The starting design was a nanobody (VHH) of 125 residues, modelled against a general stress protein from Nitriliruptoria, whose sequence here may be only one domain. Structures and outcomes alike were computed, so every change in binding is a prediction and not a measurement.

Target sequence: MSDDARTLDEVLEGERIAMLVTPDQRARPMAILDHEGVRLWFLTNRGAEWVDELATPTPMTVAISDPQDATFVSLTGTARTSSDRALIGRLWSPSLEAWFDGPDDPDVVALEVEVIEGEYWDGPGTGVGRTLRGLAGALTGEGRRTMGEQGDVTT

Starting nanobody: QVQLVESGGGSVQAGGSLRLSCAASGNISDLNIVGWFRQGPGKEREGVASITTRKGVTYYTDSVKGRFTISQDNAKNTIYLQMNSLKPEDTAMYFCAGSEAFSPGWEKEEVYAYWGRGTQVTVSS

Folding the sequences together gives this model.
């Protein structure tokens, strides 16, 4: 059982729509455009009020629900925006031309989430989350749940 | 906080026309895409048409191309669906939907965060 724990990259295989939850507890759907290791990337409109008001870095929760394969993910981390045109160009696809003029459009900003903790649920009937393997904050998994730590074992 | 309310549904003979309206109660400029979904009897809900609010780029499912036109009136916070040459297979509950997301897949329900309660369209042969 311990050998079947999944990394973040493994859990996020395929196209995923996430709910991004900001500290004011509001949430919006957003496509994960790329992921590597503990990082997720999105693109968004710099002019949106919620983006303009983000502290950088800001705490962020990323939630994914895919009932089709009974896969659910809860990630906690920090987010920051970036106007780095090389990054935005790597994330860019032609489908985004419906919203923006191109990767050099000044209204396009990247949002990078660095995941610190995460749990996932997969497969029918699992009620207990598994800790993602290989998160940067942690060696976190079961070792972090030692006697002196609280709050992340249930729910 | 955006609330969406549809109107303009009704009954019409095949070949007729209807115009659906979707009024937004919040600031529609906070949304990035708005569109219409429909659910026919015994069917899954499907995307019909969408429009990006910033650039006005439109998308249509194949079965309505050339017959339906989506448009936007920002001054009235309203999205319209003009439905011409209606067919019995267009019979469905039509839902307005909107999102703050920038996501591929205009037809995917999970992209849309805000939904109206729907308006019924019935097309008789």
């Amino acid at each position: 059982m311990s050998d079947d724990a999944r990394t973040l990259d493994e859990v996020l295989e395929g196209e995923r729509i996430a709910m991004l939850v900001t500290p004011d507890q509001r949430a919006r759907p957003m496509a994960i455009l790329d992921h590597e290791g503990v990082r997720l990337w999105f693109l968004t409109n710099r002019g949106a009020e919620w983006v303009d008001e983000l502290a950088t870095p800001t705490p962020m929760t990323v939630a994914i629900s895919d009932p089709q394969d009974a896969t659910f993910v809860s990630l906690t981390g920090t987010a920051r925006t970036s106007s780095d045109r090389a990054l935005i160009g790597r994330l860019w696809s032609p489908s985004l031309e419906a919203w923006f003029d191109g990767p050099d459009d000044p209204d396009v900003v990247a949002l990078e989430v660095e995941v610190i903790e995460g749990e996932y649920w997969d497969g029918p009937g699992t009620g207990v989350g598994r800790t993602l393997r290989g998160l940067a904050g942690a060696l976190t998994g079961e070792g972090r749940r030692t006697m002196g730590e609280q709050g992340d074992v249930t729910t | 906080q955006v609330q969406l309310v549809e109107s303009g549904g009704g009954s019409v003979q095949a070949g007729g026309s209807l115009r659906l309206s979707c009024a937004a109660s919040g600031n529609i400029s906070d949304l990035n895409i708005v569109g219409w979904f429909r659910q026919g009897p015994g069917k899954e809900r499907e995307g019909v048409a969408s429009i990006t609010t910033r650039k006005g780029v439109t998308y249509y499912t194949d079965s309505v191309k050339g017959r339906f036109t989506i448009s936007q009136d920002n001054a009235k916070n309203t999205i319209y669906l003009q439905m011409n040459s209606l067919k019995p297979e267009d019979t469905a509950m039509y839902f307005c939907a909107g999102s703050e997301a920038f996501s591929p897949g205009w037809e995917k329900e999970e992209v849309y965060a805000y939904w109206g309660r729907g308006t019924q369209v019935t097309v008789s042969s």

Numbering runs sequentially along each chain and follows no antibody scheme. The nanobody's CDR2 lay against the end of a target helix, around A98 and W99, with its R54 and K55 reaching the target's acidic loop residues D101, D105 and D107. CDR3 spread over the target's R28, P29, L43 and T44 and reached E15, while CDR1 sat near the target's E49 and W99.

The first step was V111I, in CDR3, where the valine only grazed the target's I17 and P29. The calculation was indifferent to it, and valine stayed. Isoleucine rested against I17, but the salt bridge from the binder's K55 to the target's D101 was lost, along with some CDR3 packing, which may have cancelled the gain.

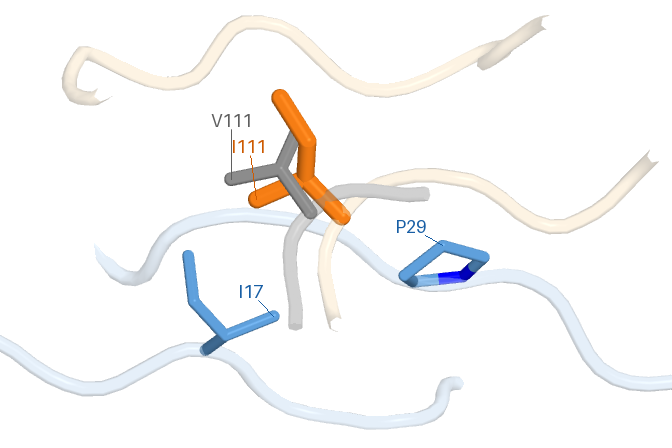
V111I beside the target's I17 and P29, with the old side chain gray, the new one orange and target residues blue. These views use one predicted model apiece and draw its polar contacts as dashes; some don't hold up in repeat predictions, and the text doesn't count them.

K55Y replaced a CDR2 lysine that lay along the target's A98, W99 and F100, hydrogen-bonded to the backbone of E97 and formed a salt bridge with D101. The predicted effect was negative. The tyrosine could not be placed reliably, so any explanation is tentative, but it cannot supply lysine's positive charge.

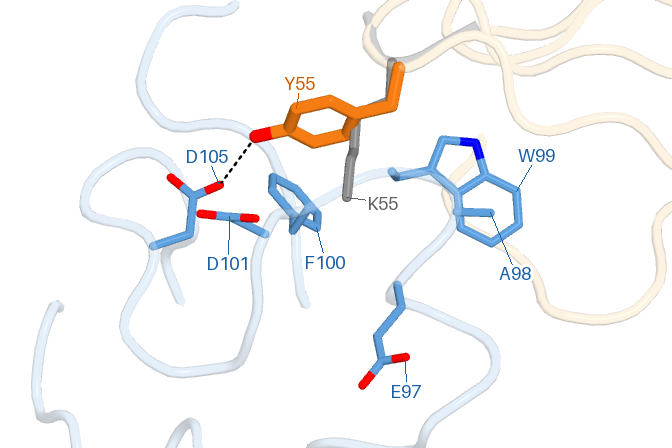
K55Y with the target's E97 to D101 and D105.

In CDR3, F102V changed a phenylalanine that pressed against the target's L43, T44, N45, W99 and F100. This replacement was computed to be strongly favorable, and it entered the working design. Valine touched less, keeping W99 and F100. The ring may have been too bulky to let the surrounding loops settle, and a long list of contacts need not mean a good fit.

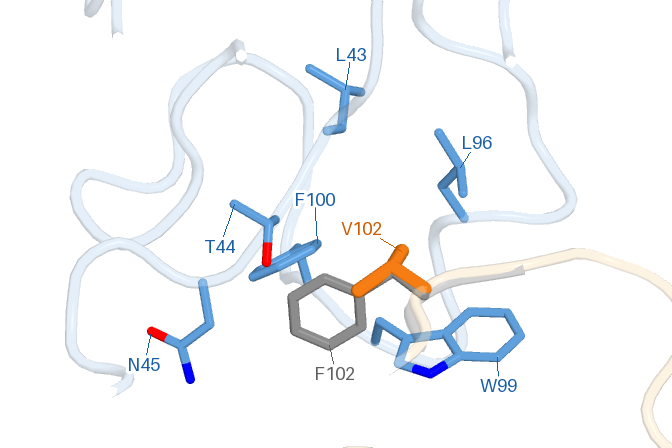
F102V among the target's L43, T44, N45, L96, W99 and F100.

V111R was tried next, on a valine that now leaned on the target's I17. The calculation disfavored it. Arginine still reached I17, but the binder's E110 no longer did, and a new hydrogen bond from the binder's N32 to the target's N45 did not compensate. A charged group probably suits this nonpolar spot poorly.

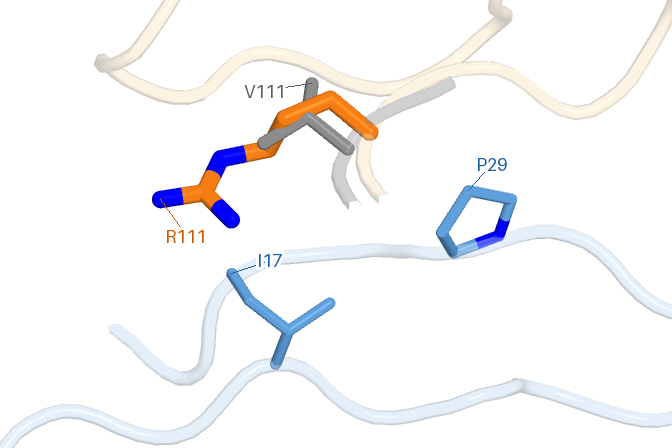
V111R near the target's I17 and P29.

R54K altered the CDR2 arginine that paired with the target's D105 and D107 and hydrogen-bonded to the backbone of W99. The predicted effect was negligible, so arginine remained. Lysine gave up the backbone bond but kept the salt bridges and lay against F100, suggesting that the charge matters more than the group carrying it.

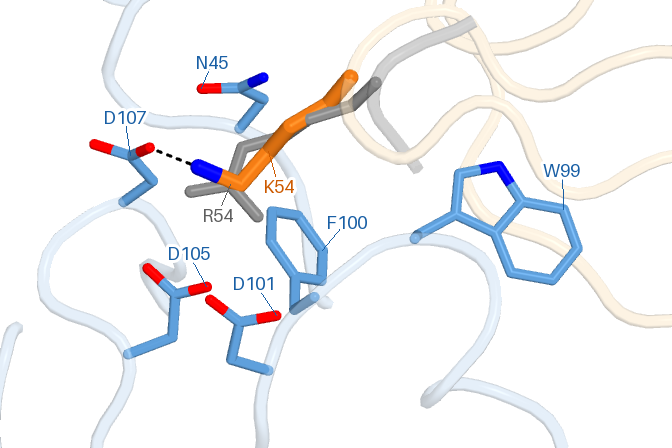
R54K with the target's W99, F100, D105 and D107.

E100V replaced a CDR3 glutamate resting against the target's R28. It was computed to be unfavorable. Valine touched both R28 and W50, yet this nonpolar contact apparently could not make up for removing a negative charge beside an arginine.

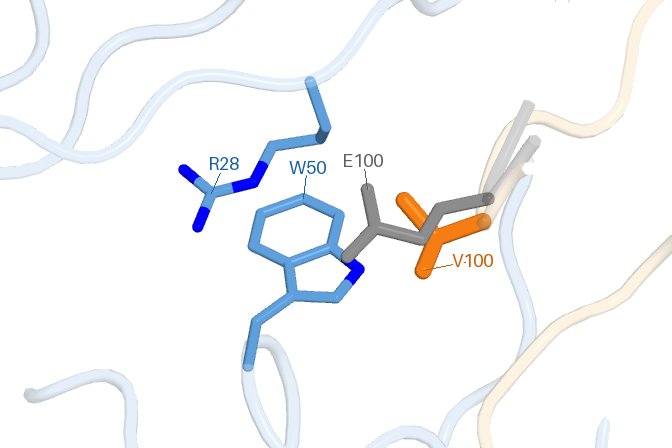
E100V beside the target's R28 and W50.

The CDR2 threonine changed in T52I sat against the target's A98 and W99 and hydrogen-bonded to the A98 backbone. The calculation showed no clear preference, and threonine was kept. Isoleucine covered the same residues without the hydrogen bond, while the binder's Y59 lost touch with A98. Its larger nonpolar surface may have offset those losses.

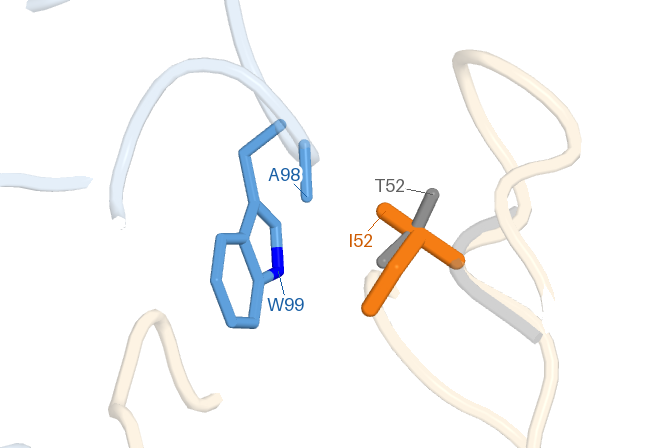
T52I against the target's A98 and W99.

In CDR1, D30A removed an aspartate that only brushed the target's E49. Predicted binding was essentially unchanged, and the replacement was not adopted. Alanine made no lasting contact, though the binder's N32 gained a hydrogen bond to the target's N45. The aspartate seemingly contributed little at this stage.

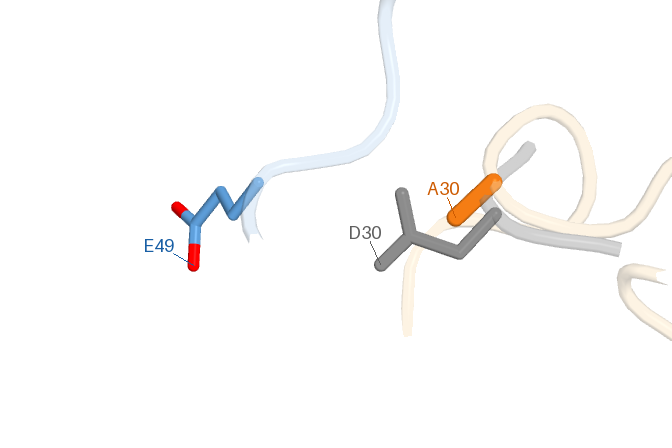
D30A near the target's E49.

N32P, also in CDR1, replaced an asparagine in light contact with the target's N45 and W99. The predicted effect was negative. Proline kept only a faint contact with W99. It cannot donate a hydrogen bond and it restricts the backbone, either of which could have hurt this loop.

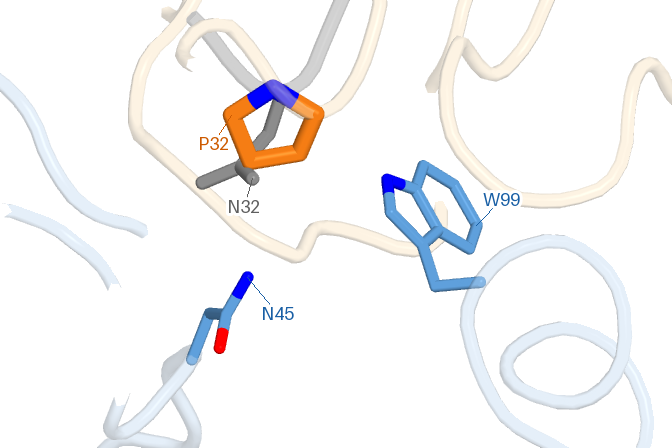
N32P with the target's N45 and W99.

R54E reversed the charge of the arginine that engaged the target's D105, D107 and W99 backbone. The calculation disfavored this replacement. The salt bridges vanished, and the glutamate sat close to the like charge of D107. Together with the tolerated lysine, this suggests that the acidic loop needs a positive partner.

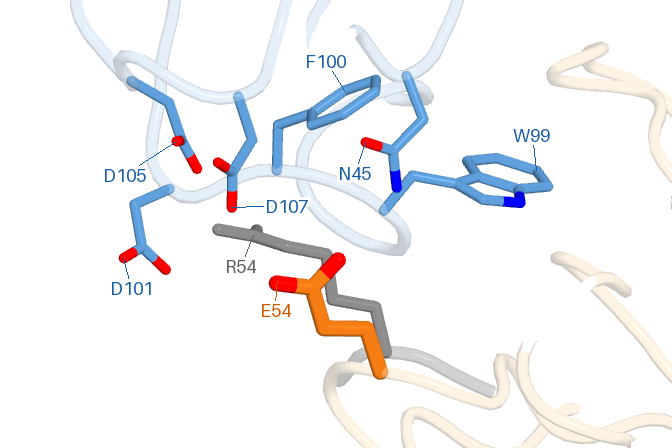
R54E with the target's W99, D101, D105 and D107.

V57L lengthened a CDR2 side chain that rested on the target's A98. It was computed to be unfavorable. Leucine still met A98, and CDR1 even gained packing against the target's E49 and W99, so the contacts do not explain the result.

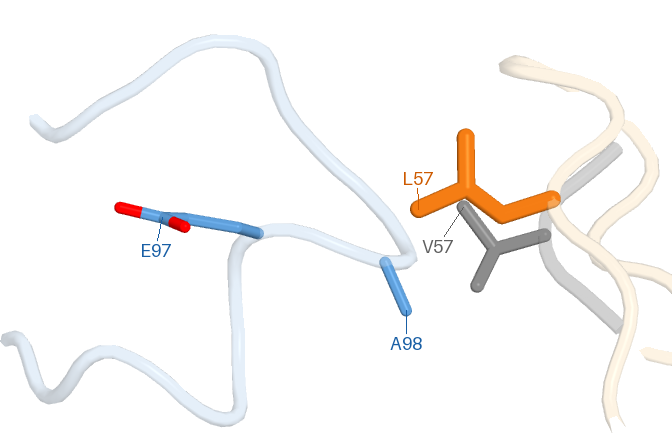
V57L beside the target's E97 and A98.

K55A shortened the lysine that ran along the target's E97 to F100 and paired with D101. Its predicted effect was negative. Alanine only skimmed E97, A98 and W99, with neither the hydrogen bond nor the salt bridge. Since tyrosine had also been disfavored, the site probably relies on a long, flexible chain with a charged tip.

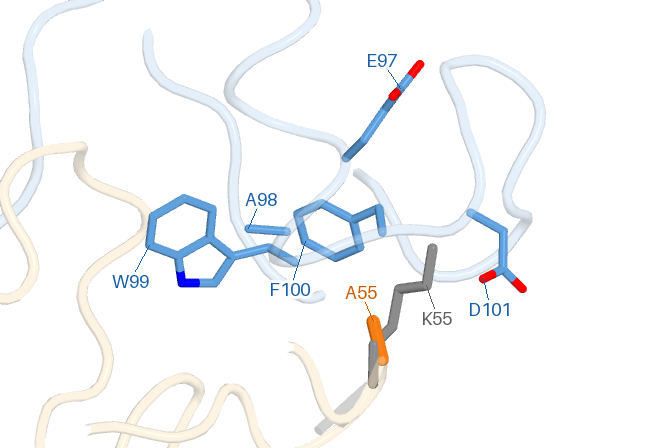
K55A with the target's E97 to D101.

P104S changed a CDR3 proline lying loosely against the target's A31, S95 and W99. The calculation favored it, and serine joined the working design. Serine itself made only light contact with A31 and W99, but the binder's S103 now rested on the target's L96, and its N32 bonded to the target's N45. Releasing proline's backbone constraint may have let the loop seat better.

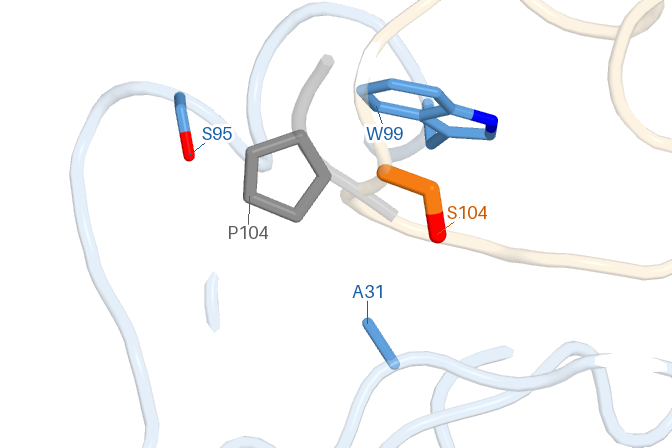
P104S near the target's A31, S95 and W99.

Next door, G105L gave a side chain to a glycine that had no stable contact with the target. This was computed to be unfavorable. Leucine hardly reached the target's E15, and the binder's S103 came away from the target's L96. The loop may depend on glycine's flexibility or small size.

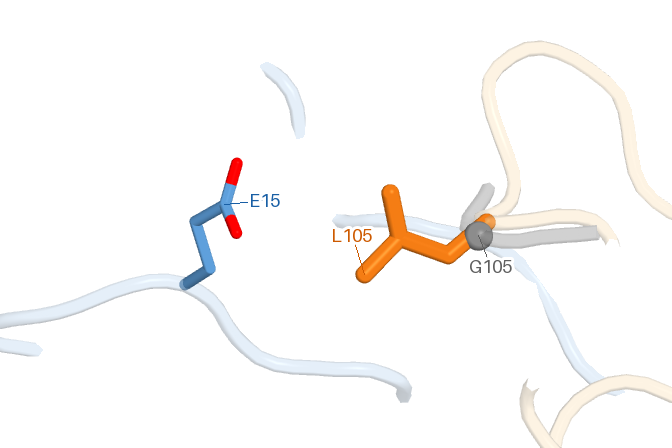
G105L near the target's E15.

V111L returned to the valine resting on the target's I17. The predicted effect was positive, and leucine was carried forward. It reached M30 as well as I17, although the binder's S103 lost its contact with the target's L96. Leucine branches farther from the backbone than valine or isoleucine and lacks arginine's charge, which plausibly suits this hydrophobic patch, though isoleucine was tried in an earlier design.

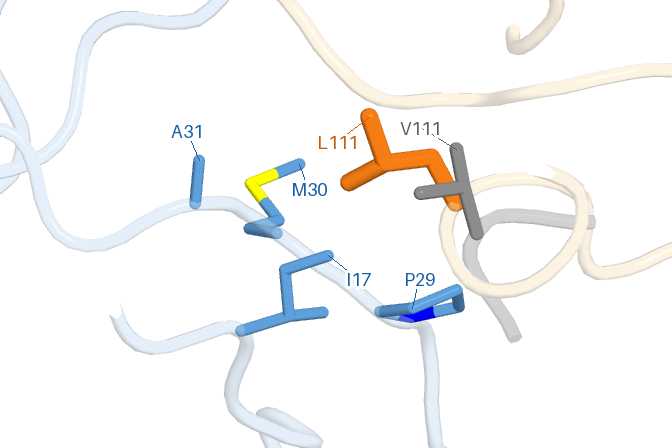
V111L with the target's I17, P29, M30 and A31.

S104Y enlarged the serine, which at this point lightly touched the target's S95, L96 and W99. The calculation disfavored it. Tyrosine formed a hydrogen bond to E15 instead, and the binder's N32 gained a backbone bond to the target's W99. With serine preferred over both proline and tyrosine, the position seems to suit a small residue that leaves the loop flexible.

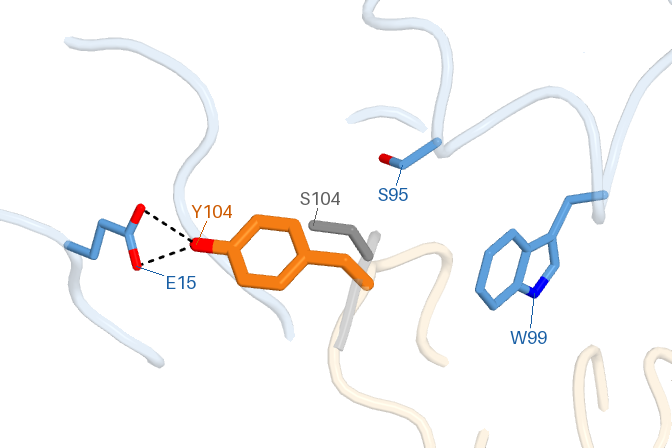
S104Y with the target's E15, S95 and W99.

A113W replaced a CDR3 alanine seated on the target's P29. The predicted effect was strongly negative. Tryptophan contacted R28 as well as P29, but the binder's N27 and D30 lost their hydrogen bonds to the target's E49, and its Q1 lost packing against the target's R26. The large ring probably wedged this side of the interface apart.

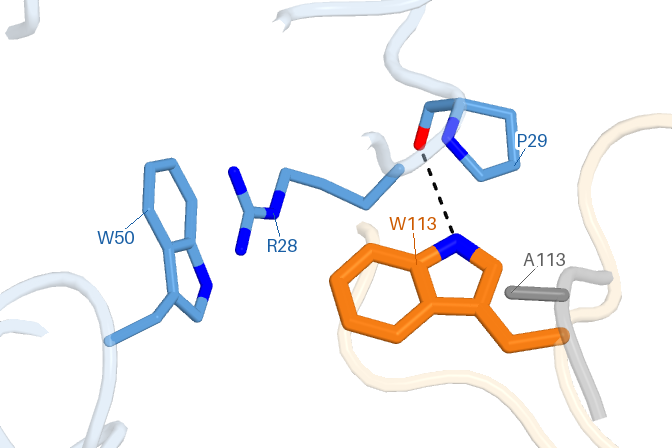
A113W with the target's R28, P29 and W50.

D30H changed the CDR1 aspartate, which by now hydrogen-bonded to the backbone of the target's E49 and lay against W50. It was computed to be highly unfavorable. Histidine only grazed G47, A48 and E49. The binder's N27 also lost its bond to E49, and its E100 and L111 lost packing against the target's R28 and M30, respectively. Alanine had been tolerated when this position was scarcely engaged, so the cost may reflect histidine's bulk, the aspartate's newer contacts, or both.

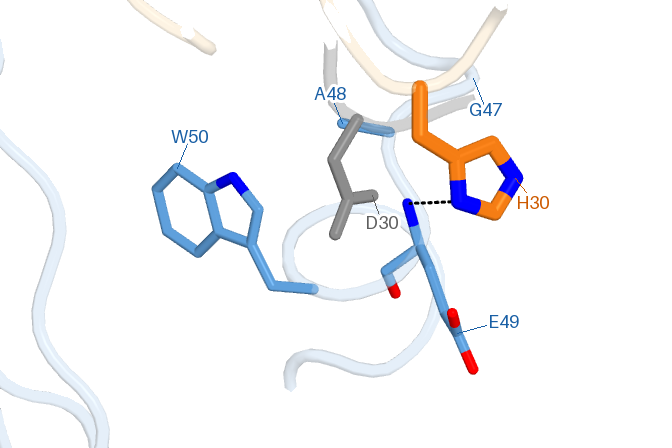
D30H beside the target's G47, A48, E49 and W50.

The best design overall was F102V/P104S/V111L, with all its replacements in CDR3. The calculation strongly favored it over the start, and its interface was predicted with confidence, with V102 settled against the target's L43, T44 and F100.

Final nanobody: QVQLVESGGGSVQAGGSLRLSCAASGNISDLNIVGWFRQGPGKEREGVASITTRKGVTYYTDSVKGRFTISQDNAKNTIYLQMNSLKPEDTAMYFCAGSEAVSSGWEKEELYAYWGRGTQVTVSS

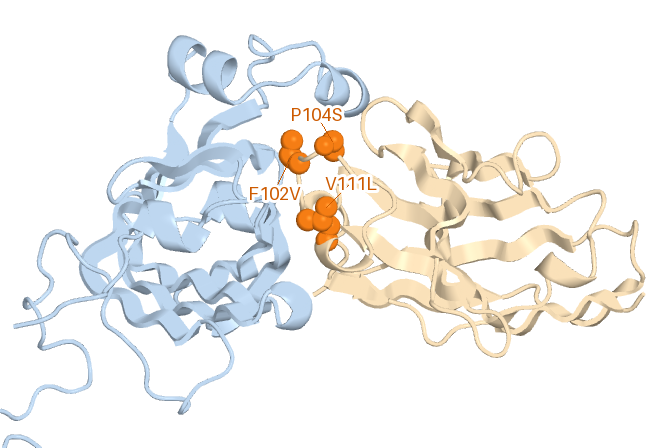
The whole final complex, with the target pale blue, the binder pale orange and the side chains that differ from the start as orange spheres.

Against this target, the predictions favor a CDR2 that covers the target's A98 and W99 and brings positive charge to its acidic loop. That means arginine or lysine at binder position 54, lysine at 55, threonine or isoleucine at 52, and valine over leucine at 57. In CDR3 they favor glutamate at 100 facing the target's R28, a compact hydrophobic residue at 102, and leucine at 111 for the target's I17 and M30. They also favor small residues at 104, 105 and 113, and keeping CDR1's N27, D30 and N32 as polar partners for the target's E49 and N45.

The predictions argue against losing the positive charge at binder positions 54 or 55, placing arginine at 111, or using proline at 32 or 104. Above all, they disfavor bulky rings at 30, 102 and 113, where a closer fit appears to matter more than a larger side chain.